# Reshaping a minibinder against an HxlR-type protein

The target was an HTH hxlR-type domain-containing protein from Actinomycetes.

Target sequence: MFPNSYPEDVTETQPPLQACSHTETVFGLLGKRWTGLLIDLLLQRPARFNELHAALPTLSKRVLSERLTELQGIGLVERDVDSGPPITATYRLTARGRGLGPAMDALRIWAGAPTDAEGRPIPPHAHTDQPTDPLGSRDEKLDTEQIDA

Starting binder sequence: NEEEELQEKFYYFLQRMSEFEDEEIKNGNKIGKELFEKDKELYREVFKALGKDDLFKELEEAVKESGEDAFDKYYDILWTIVDAYEDRAEEKQQ

Backbone model:
Amino acid sequence: MFPNSYPEDVTETQPPLQACSHTETVFGLLGKRWTGLLIDLLLQRPARFNELHAALPTLSKRVLSERLTELQGIGLVERDVDSGPPITATYRLTARGRGLGPAMDALRIWAGAPTDAEGRPIPPHAHTDQPTDPLGSRDEKLDTEQIDA
Amino acid sequence: NEEEELQEKFYYFLQRMSEFEDEEIKNGNKIGKELFEKDKELYREVFKALGKDDLFKELEEAVKESGEDAFDKYYDILWTIVDAYEDRAEEKQQ
């Protein structure tokens, strides 16, 4: 009835718990406030500083600047200045930074993000959380009758 | 011409701003005053070309101050100049 897993457990040998150094590295990076959100924003597309700030308006411009500078220093983000005209400064993920894409996708799926037909998470700008039907038939529930009140 | 001069100066403004941010990180957010004084006239010219002379005076005062509020004000002013440049560029496109 069941696979081989039950018979193999008779010896009951359990290895000691061990902290993984790669896990420590990842969360030393992503555990800083705002860092994961900035990476996730830049996974959507390259962006100018003020576009990033508009997406995270409670993050001060000083802290945003510090996080971007730190991400550049560790090789995950680069700042590209196009000589124009007009001059534009755009932040983008490096190839190493884009390598976090599949991991961020898995985290968003775990958190309940919608997926396409192949099971890949839909980017936030393409989400249809807002009413998308032509008649707006769901507005009444979203606006007025707060279920929990 | 004046437009080409602004484009060139703004390009260098962005580069110096990046150097200031890097130095501040390395020195534990201690000091950017020496870098500011080195590049002060470039900053002044960019602020003037964007019609922001009053903001430049505020920047000079923020550089003299200490503490987190002064650093927040300094960064707010610098990125406000970037906004002003971008707004100006959009207006010139129509």

All structures and binding effects described here were computed, not measured.

## Helices 1 and 4 against the target

Following Y11L and W79D in round 1, the complex showed greatly impaired predicted binding. In the starting design, the binder's Tyr11 in helix 1 lay against target Val81, and its Trp79 in helix 4 rested on target Phe49 and Lys61. The variant could not be placed reliably on the target. Losing two aromatic surfaces, one of them to a small charged group, probably removed important packing, although neither substitution could be blamed alone. The starting design remained the incumbent.

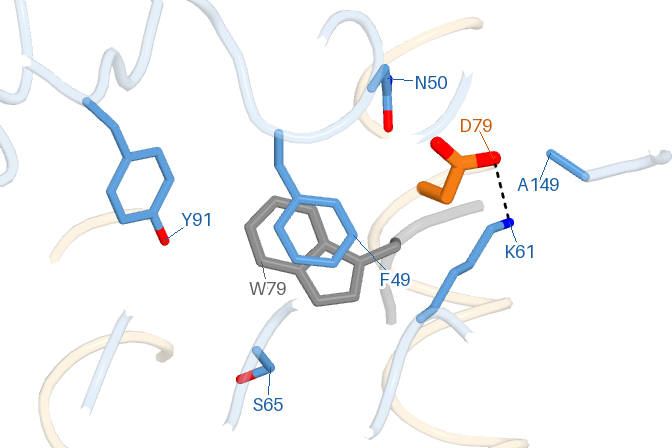
W79D near target Phe49, Asn50 and Lys61, with the old side chain gray, the new one orange and target residues blue. Dashes in these pictures mark polar contacts in a single prediction; a bond that most other predictions lack is treated as absent in the text.

In round 2, the D72L and D83Y substitutions sharply reduced predicted affinity and were discarded. Both lay in helix 4, where Asp72 had formed a salt bridge with target Arg62 and Asp83 a hydrogen bond with target Asn50. No dependable bound arrangement emerged. Leucine offered arginine no charge to pair with, and tyrosine may have been too bulky beside the asparagine.

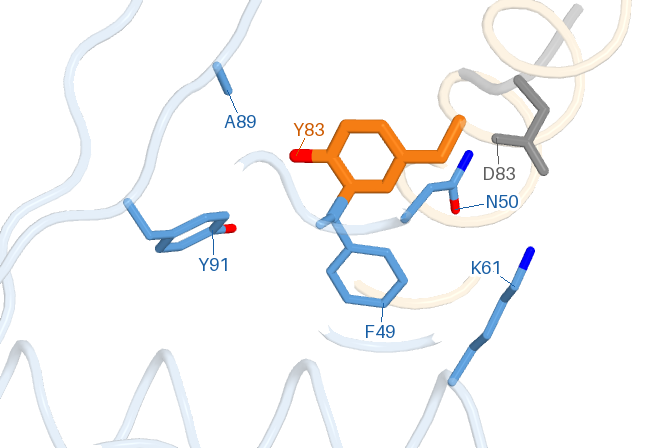
D83Y with target Phe49, Asn50 and Lys61.

Relative to the incumbent, I25M in round 3 gave a roughly equivalent binder in the predictions. Ile25, in helix 1, had touched target Glu66 and Thr69, and methionine kept both contacts while reaching target Glu70. The site seemed to accept either hydrophobic side chain without rewarding the longer reach, and isoleucine stayed.

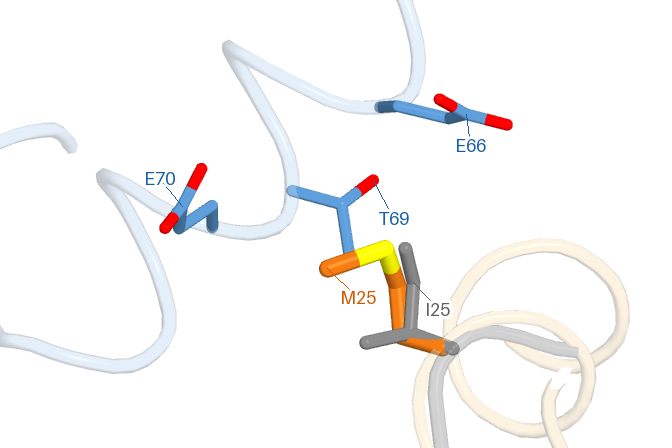
I25M beside target Glu66, Thr69 and Glu70.

## Around target Arg79, Lys61 and Arg62

For predicted binding to the target, S18D in round 4 was detrimental. Ser18 in helix 1 had only grazed target Arg79, whereas aspartate formed a salt bridge with it. Elsewhere, however, binder Ile25 lost its contact with target Glu66, and binder Asp83 its hydrogen bond to target Asn50. The new pair may have pulled the binder out of a better overall fit, and it was not kept.

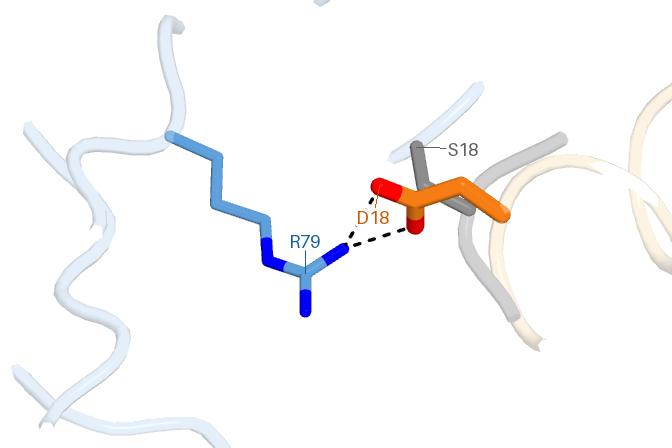
S18D next to target Arg79.

Round 5 introduced Q7F and D76P; relative to the incumbent, modelled binding deteriorated severely. Gln7 in helix 1 had leaned on target Pro85, while Asp76 in helix 4 had just reached target Lys61. The variant had no trustworthy placement and was dropped. Proline, which lacks the backbone hydrogen needed for helical hydrogen bonding, was a plausible culprit, though its effect was not isolated.

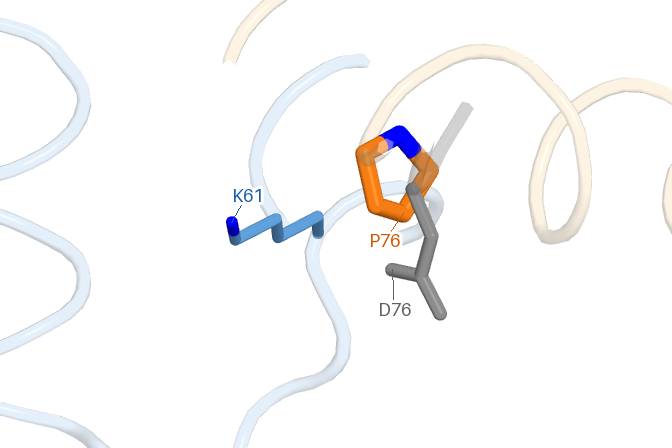
D76P near target Lys61, with the variant laid onto the earlier design's pose.

D76Y and A89P, in round 6, amounted to a probable large impairment of predicted binding, leaving the incumbent in place. Binder Asp76 had been at the fringe of target Lys61, and binder Ala89 had sat against target Pro86. With no credible complex to inspect, the cause stayed uncertain: a bulky ring may have crowded the lysine, or proline may have distorted the far end of helix 4.

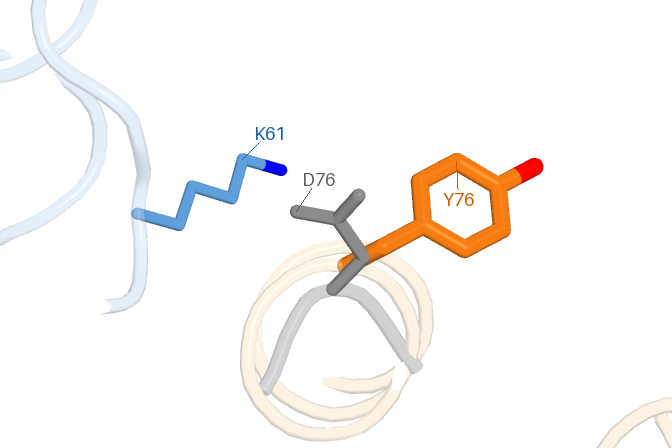
D76Y near target Lys61, with the variant superimposed on the earlier design's pose.

Following E68R in round 7, the complex showed impaired binding in the calculations. Glu68 in helix 4 had made a salt bridge with target Arg62, and the substitution put a positive charge close to that arginine instead. Binder Ile25 also lost its packing against target Glu66. Exchanging attraction for repulsion was the likely cost, and glutamate was retained.

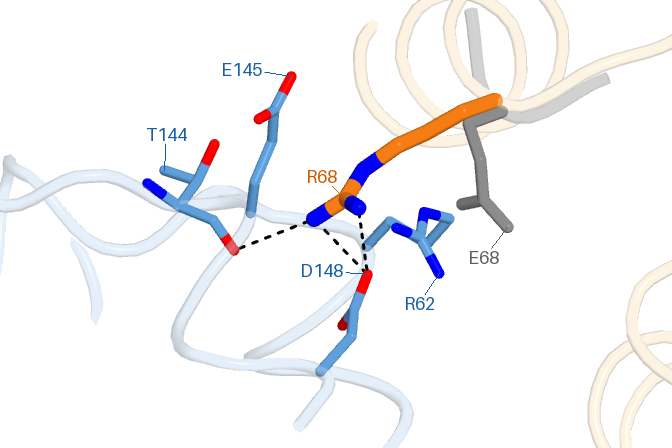
E68R with target Arg62, Thr144, Glu145 and Asp148.

In round 8, the Q15L and D83E substitutions enhanced predicted affinity. Position 15 in helix 1 made no consistent target contact with either side chain. In helix 4, Glu83 gave up the aspartate's hydrogen bond to target Asn50 and only brushed that residue and target Lys61, while binder Glu21 gained a salt bridge with target Arg79.

The local contacts did not explain the gain. Leucine and glutamate both suit helices, so a steadier or slightly repositioned binder was one possibility. Both substitutions were carried forward in the new incumbent.

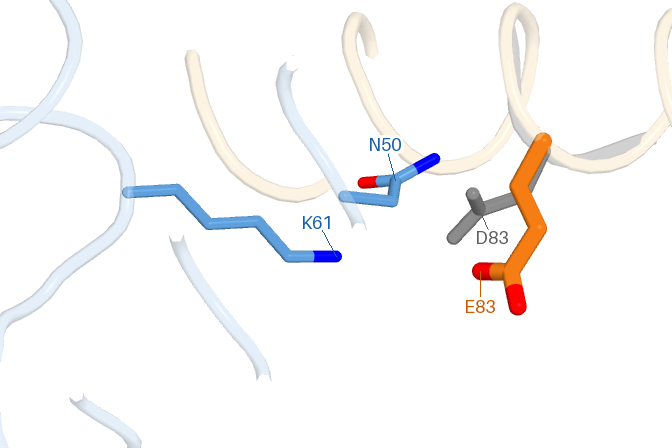
D83E beside target Asn50 and Lys61.

## The target's strands and proline-rich loop

Relative to this incumbent, Y11K and D76Q in round 9 produced a far poorer predicted binder, which was set aside. Binder Tyr11 had covered target Val81, and binder Asp76 by now formed a salt bridge with target Lys61. The variant found no reliable position. Lysine was presumably a poor partner for the nonpolar valine, and glutamine removed a complementary charge; either could have mattered.

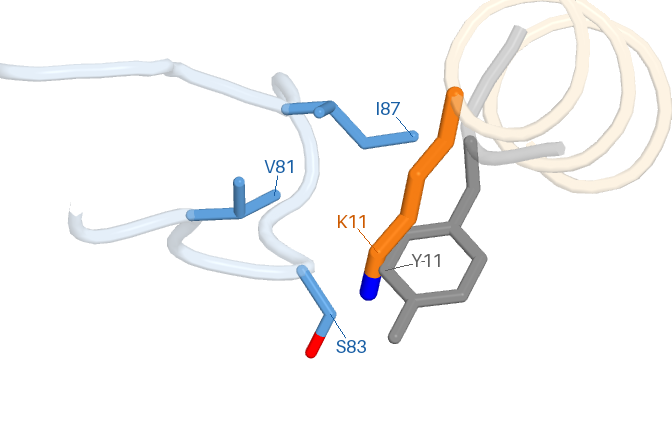
Y11K near target Val81, Ser83 and Ile87, with the variant overlaid on the earlier design's pose.

For modelled binding, Q7T with D22Y in round 10 was strongly detrimental, and neither was kept. Both sat in helix 1. Gln7 had skimmed target Pro85, Pro86 and Ile87, whereas threonine settled against Ile87. Binder position 22 made only marginal contact with target Thr69 before and after. The damage seemed to lie elsewhere, since binder Glu21 and Asp72 lost their salt bridges to target Arg79 and Arg62, respectively.

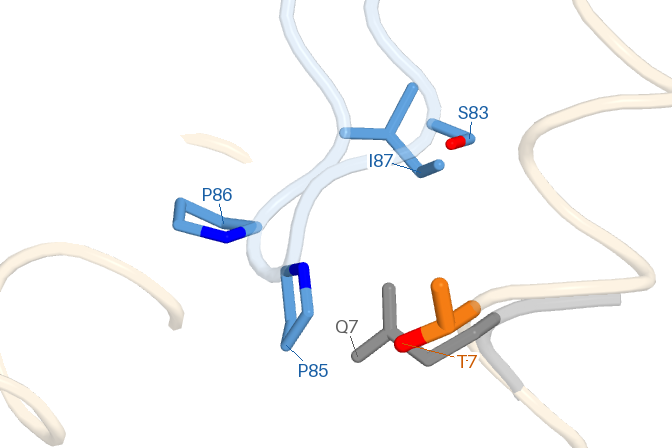
Q7T with target Ser83, Pro85, Pro86 and Ile87.

Round 11 brought L14R and E90R; computed binding deteriorated steeply, and the incumbent stood. Leu14 in helix 1 had lightly touched target Arg79, Val81, Ile87 and Ala89, and Glu90 in helix 4 had lain just within reach of target Arg48. No convincing complex was obtained. Each substitution put a positive charge at a position facing a target arginine, suggesting that even lightly engaged positions could be sensitive to charge.

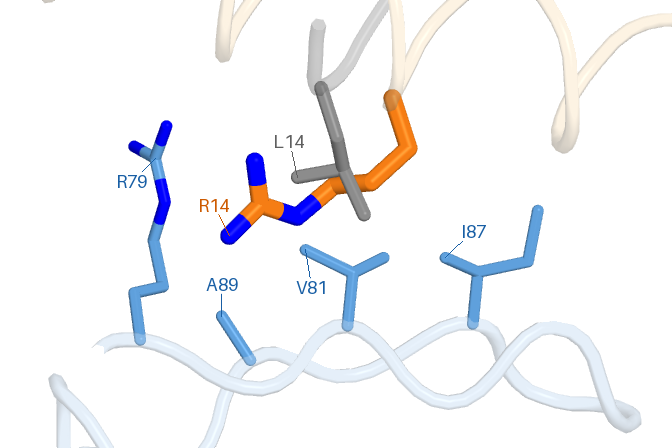
L14R among target Arg79, Val81, Ile87 and Ala89.

## Helix 4 opposite target Arg62 and Ser65

In round 12, the prediction for D72N with Y75W was a probable severe impairment, and the pair was rejected. Binder Asn72 kept a hydrogen bond to target Arg62 where aspartate had made a salt bridge. Binder Tyr75 had nestled against target Arg62 and Ser65, but tryptophan held no lasting contact. The bridge from binder Glu21 to target Arg79 also disappeared. Weakening two contacts around Arg62 at once may have loosened the wider interface.

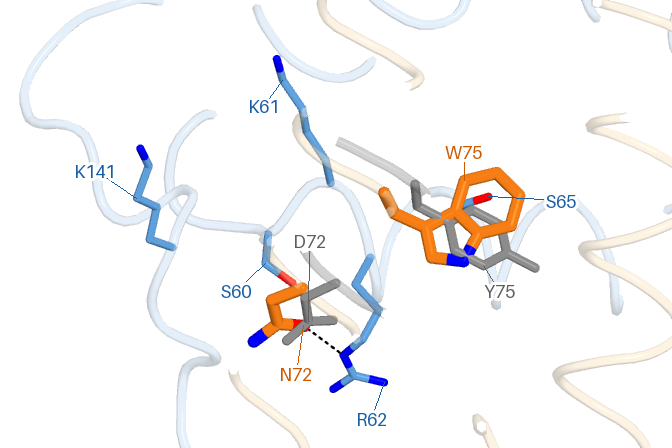
D72N and Y75W with target Ser60, Lys61, Arg62 and Ser65.

Following Y75Q and A89Y in round 13, the complex showed essentially unchanged predicted binding. Binder Gln75 kept only a faint touch on target Arg62 and Ser65, while binder Tyr89 extended the alanine's contact with target Pro86 to include Pro85. Binder Tyr11 gained packing against target Asp82, as did binder Leu14 against target Val81 and Thr88. However, binder Glu21 and Asp76 lost their salt bridges to target Arg79 and Lys61. Gains and losses apparently cancelled, and the incumbent was retained.

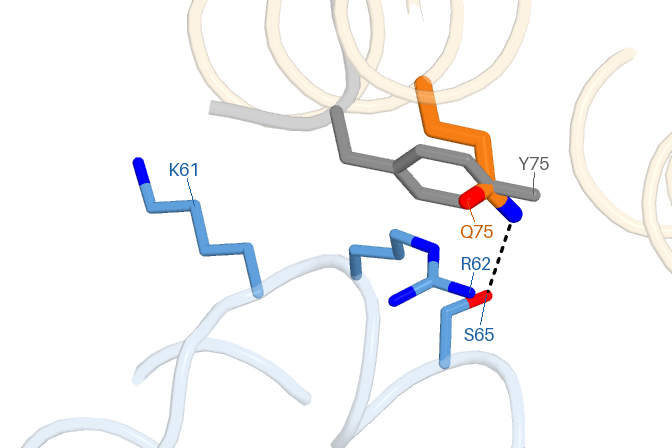
Y75Q beside target Lys61, Arg62 and Ser65.

## Along the two contacting helices

The M17L substitution in round 14 enhanced predicted affinity and became part of the incumbent. Neither methionine nor leucine at this helix 1 position made steady contact with the target, so direct contacts offered no explanation. The less flexible leucine may have improved the binder's own packing and helped to hold the helix in place.

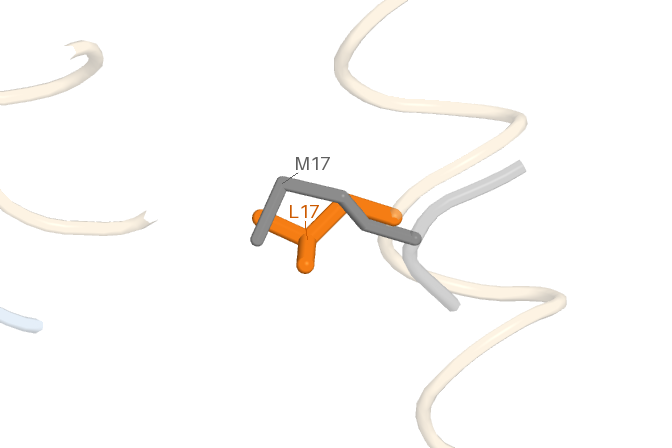
M17L, with no target residue close enough to be drawn.

Relative to the updated incumbent, D76S and E83P in round 15 made the design a much poorer binder in the predictions. Binder Asp76 had paired with target Lys61, and binder Glu83 had come to rest against target Asn50. The variant could not be positioned with confidence and was abandoned. Serine removed a charge and proline probably disturbed helix 4, but their shares of the loss could not be separated.

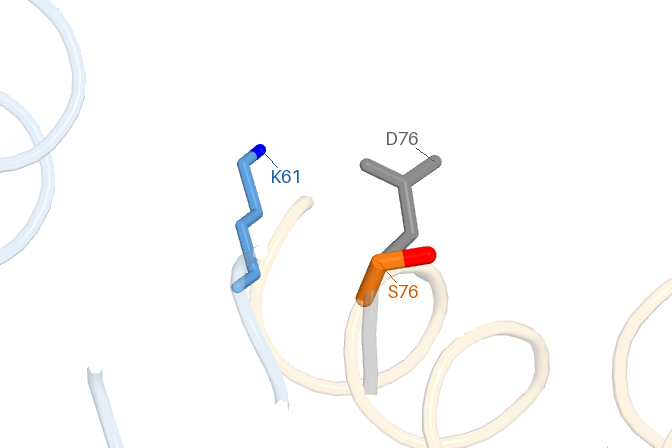
D76S near target Lys61, with the variant laid over the earlier design's pose.

For predicted binding, Y11V with A89Q in round 16 was highly detrimental and was not adopted. Binder Tyr11 had spanned target Val81 and Ile87, and binder Ala89 had met target Pro86. No reliable bound structure resulted. Valine may have been too short to cover the same patch, which fitted the results with leucine and lysine in suggesting a need for the ring, although position 11 was never changed alone.

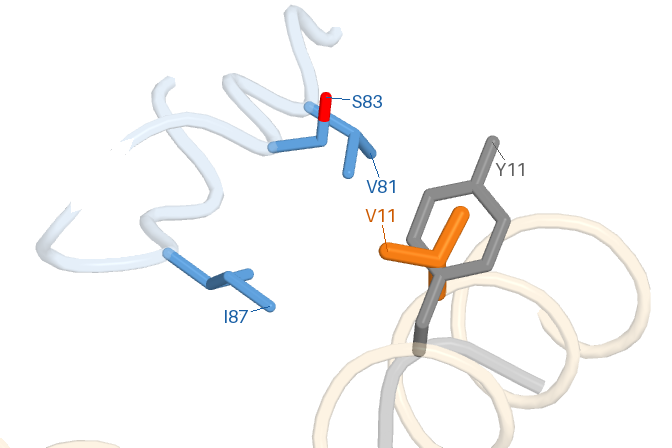
Y11V with target Val81, Ser83 and Ile87.

Round 17 combined F71L and T80D; relative to the incumbent, predicted binding improved. Both lay in helix 4. Leu71 lay against target Arg62 as phenylalanine had, while Asp80 turned the threonine's glancing contact with target Lys61 into a salt bridge. Binder Asp76 lost its own bridge to that lysine. In helix 1, Ser18 gained a hydrogen bond to target Arg79, and Glu24 came near the like-charged target Glu66.

Position 80 may have presented a better-placed acid to the lysine, though the leucine could also have contributed. Both substitutions entered the incumbent.

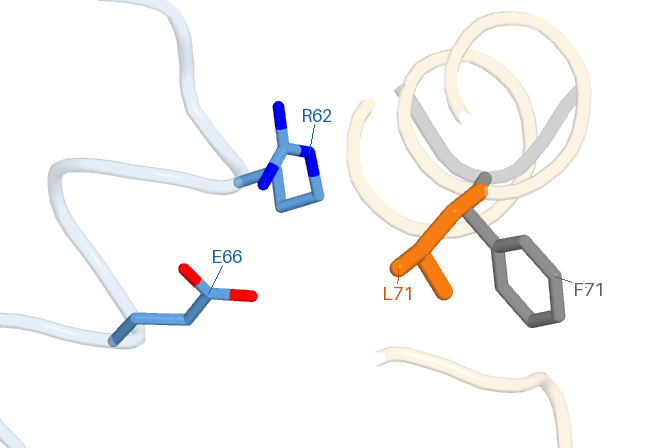
F71L beside target Arg62 and Glu66.

## The whole interface

The best design overall carried Q15L, M17L, F71L, T80D and D83E. It was predicted to bind far better than the starting design, and its interface was modelled with confidence.

Final binder sequence: NEEEELQEKFYYFLLRLSEFEDEEIKNGNKIGKELFEKDKELYREVFKALGKDDLFKELEEAVKESGEDALDKYYDILWDIVEAYEDRAEEKQQ

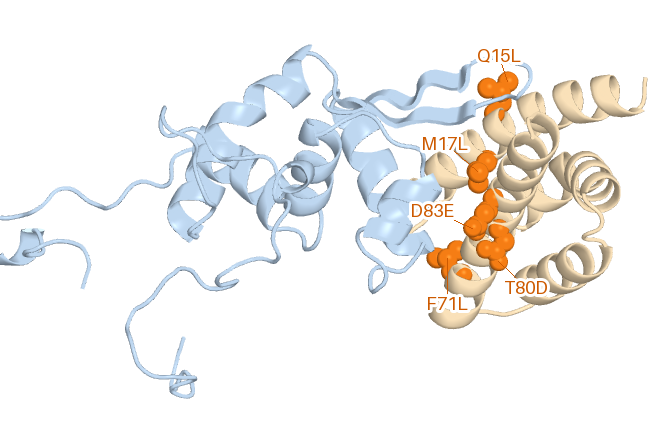
The final complex, with the target pale blue, the binder pale orange and side chains that differ from the start shown as orange spheres.

The predictions favored acidic side chains facing the target's basic residues. Binder Glu21 paired with target Arg79, binder Asp72 with target Arg62, binder Asp80 with target Lys61, and binder Glu86 and Glu90 with target Arg48. Placement mattered as well as charge: at binder position 18, a neutral serine fared better than an aspartate that made a salt bridge.

They also favored keeping the binder's aromatic surfaces. Its Phe10, Tyr11 and Tyr85 covered the nonpolar patch formed by target Val81, Pro86 and Ile87, and its Trp79 lay on target Phe49 and Lys61. Binder Leu71 and Tyr75 flanked target Arg62, although glutamine at position 75 was tolerated alongside A89Y. Binder position 25 accepted isoleucine or methionine against target Glu66 and Thr69, while leucine was preferred to methionine at binder position 17 without any steady target contact.

The predictions disfavored arginine opposite the target's arginines, proline in helix 4, loss of the charge on binder Asp72, and removal of the rings of binder Tyr11 and Trp79. Apart from E68R, those warnings came from paired substitutions, so they applied less certainly to any single residue. Overall, the favored binder kept two intact helices that presented aromatic rings to the target's nonpolar surfaces and well-placed acids to its positive charges.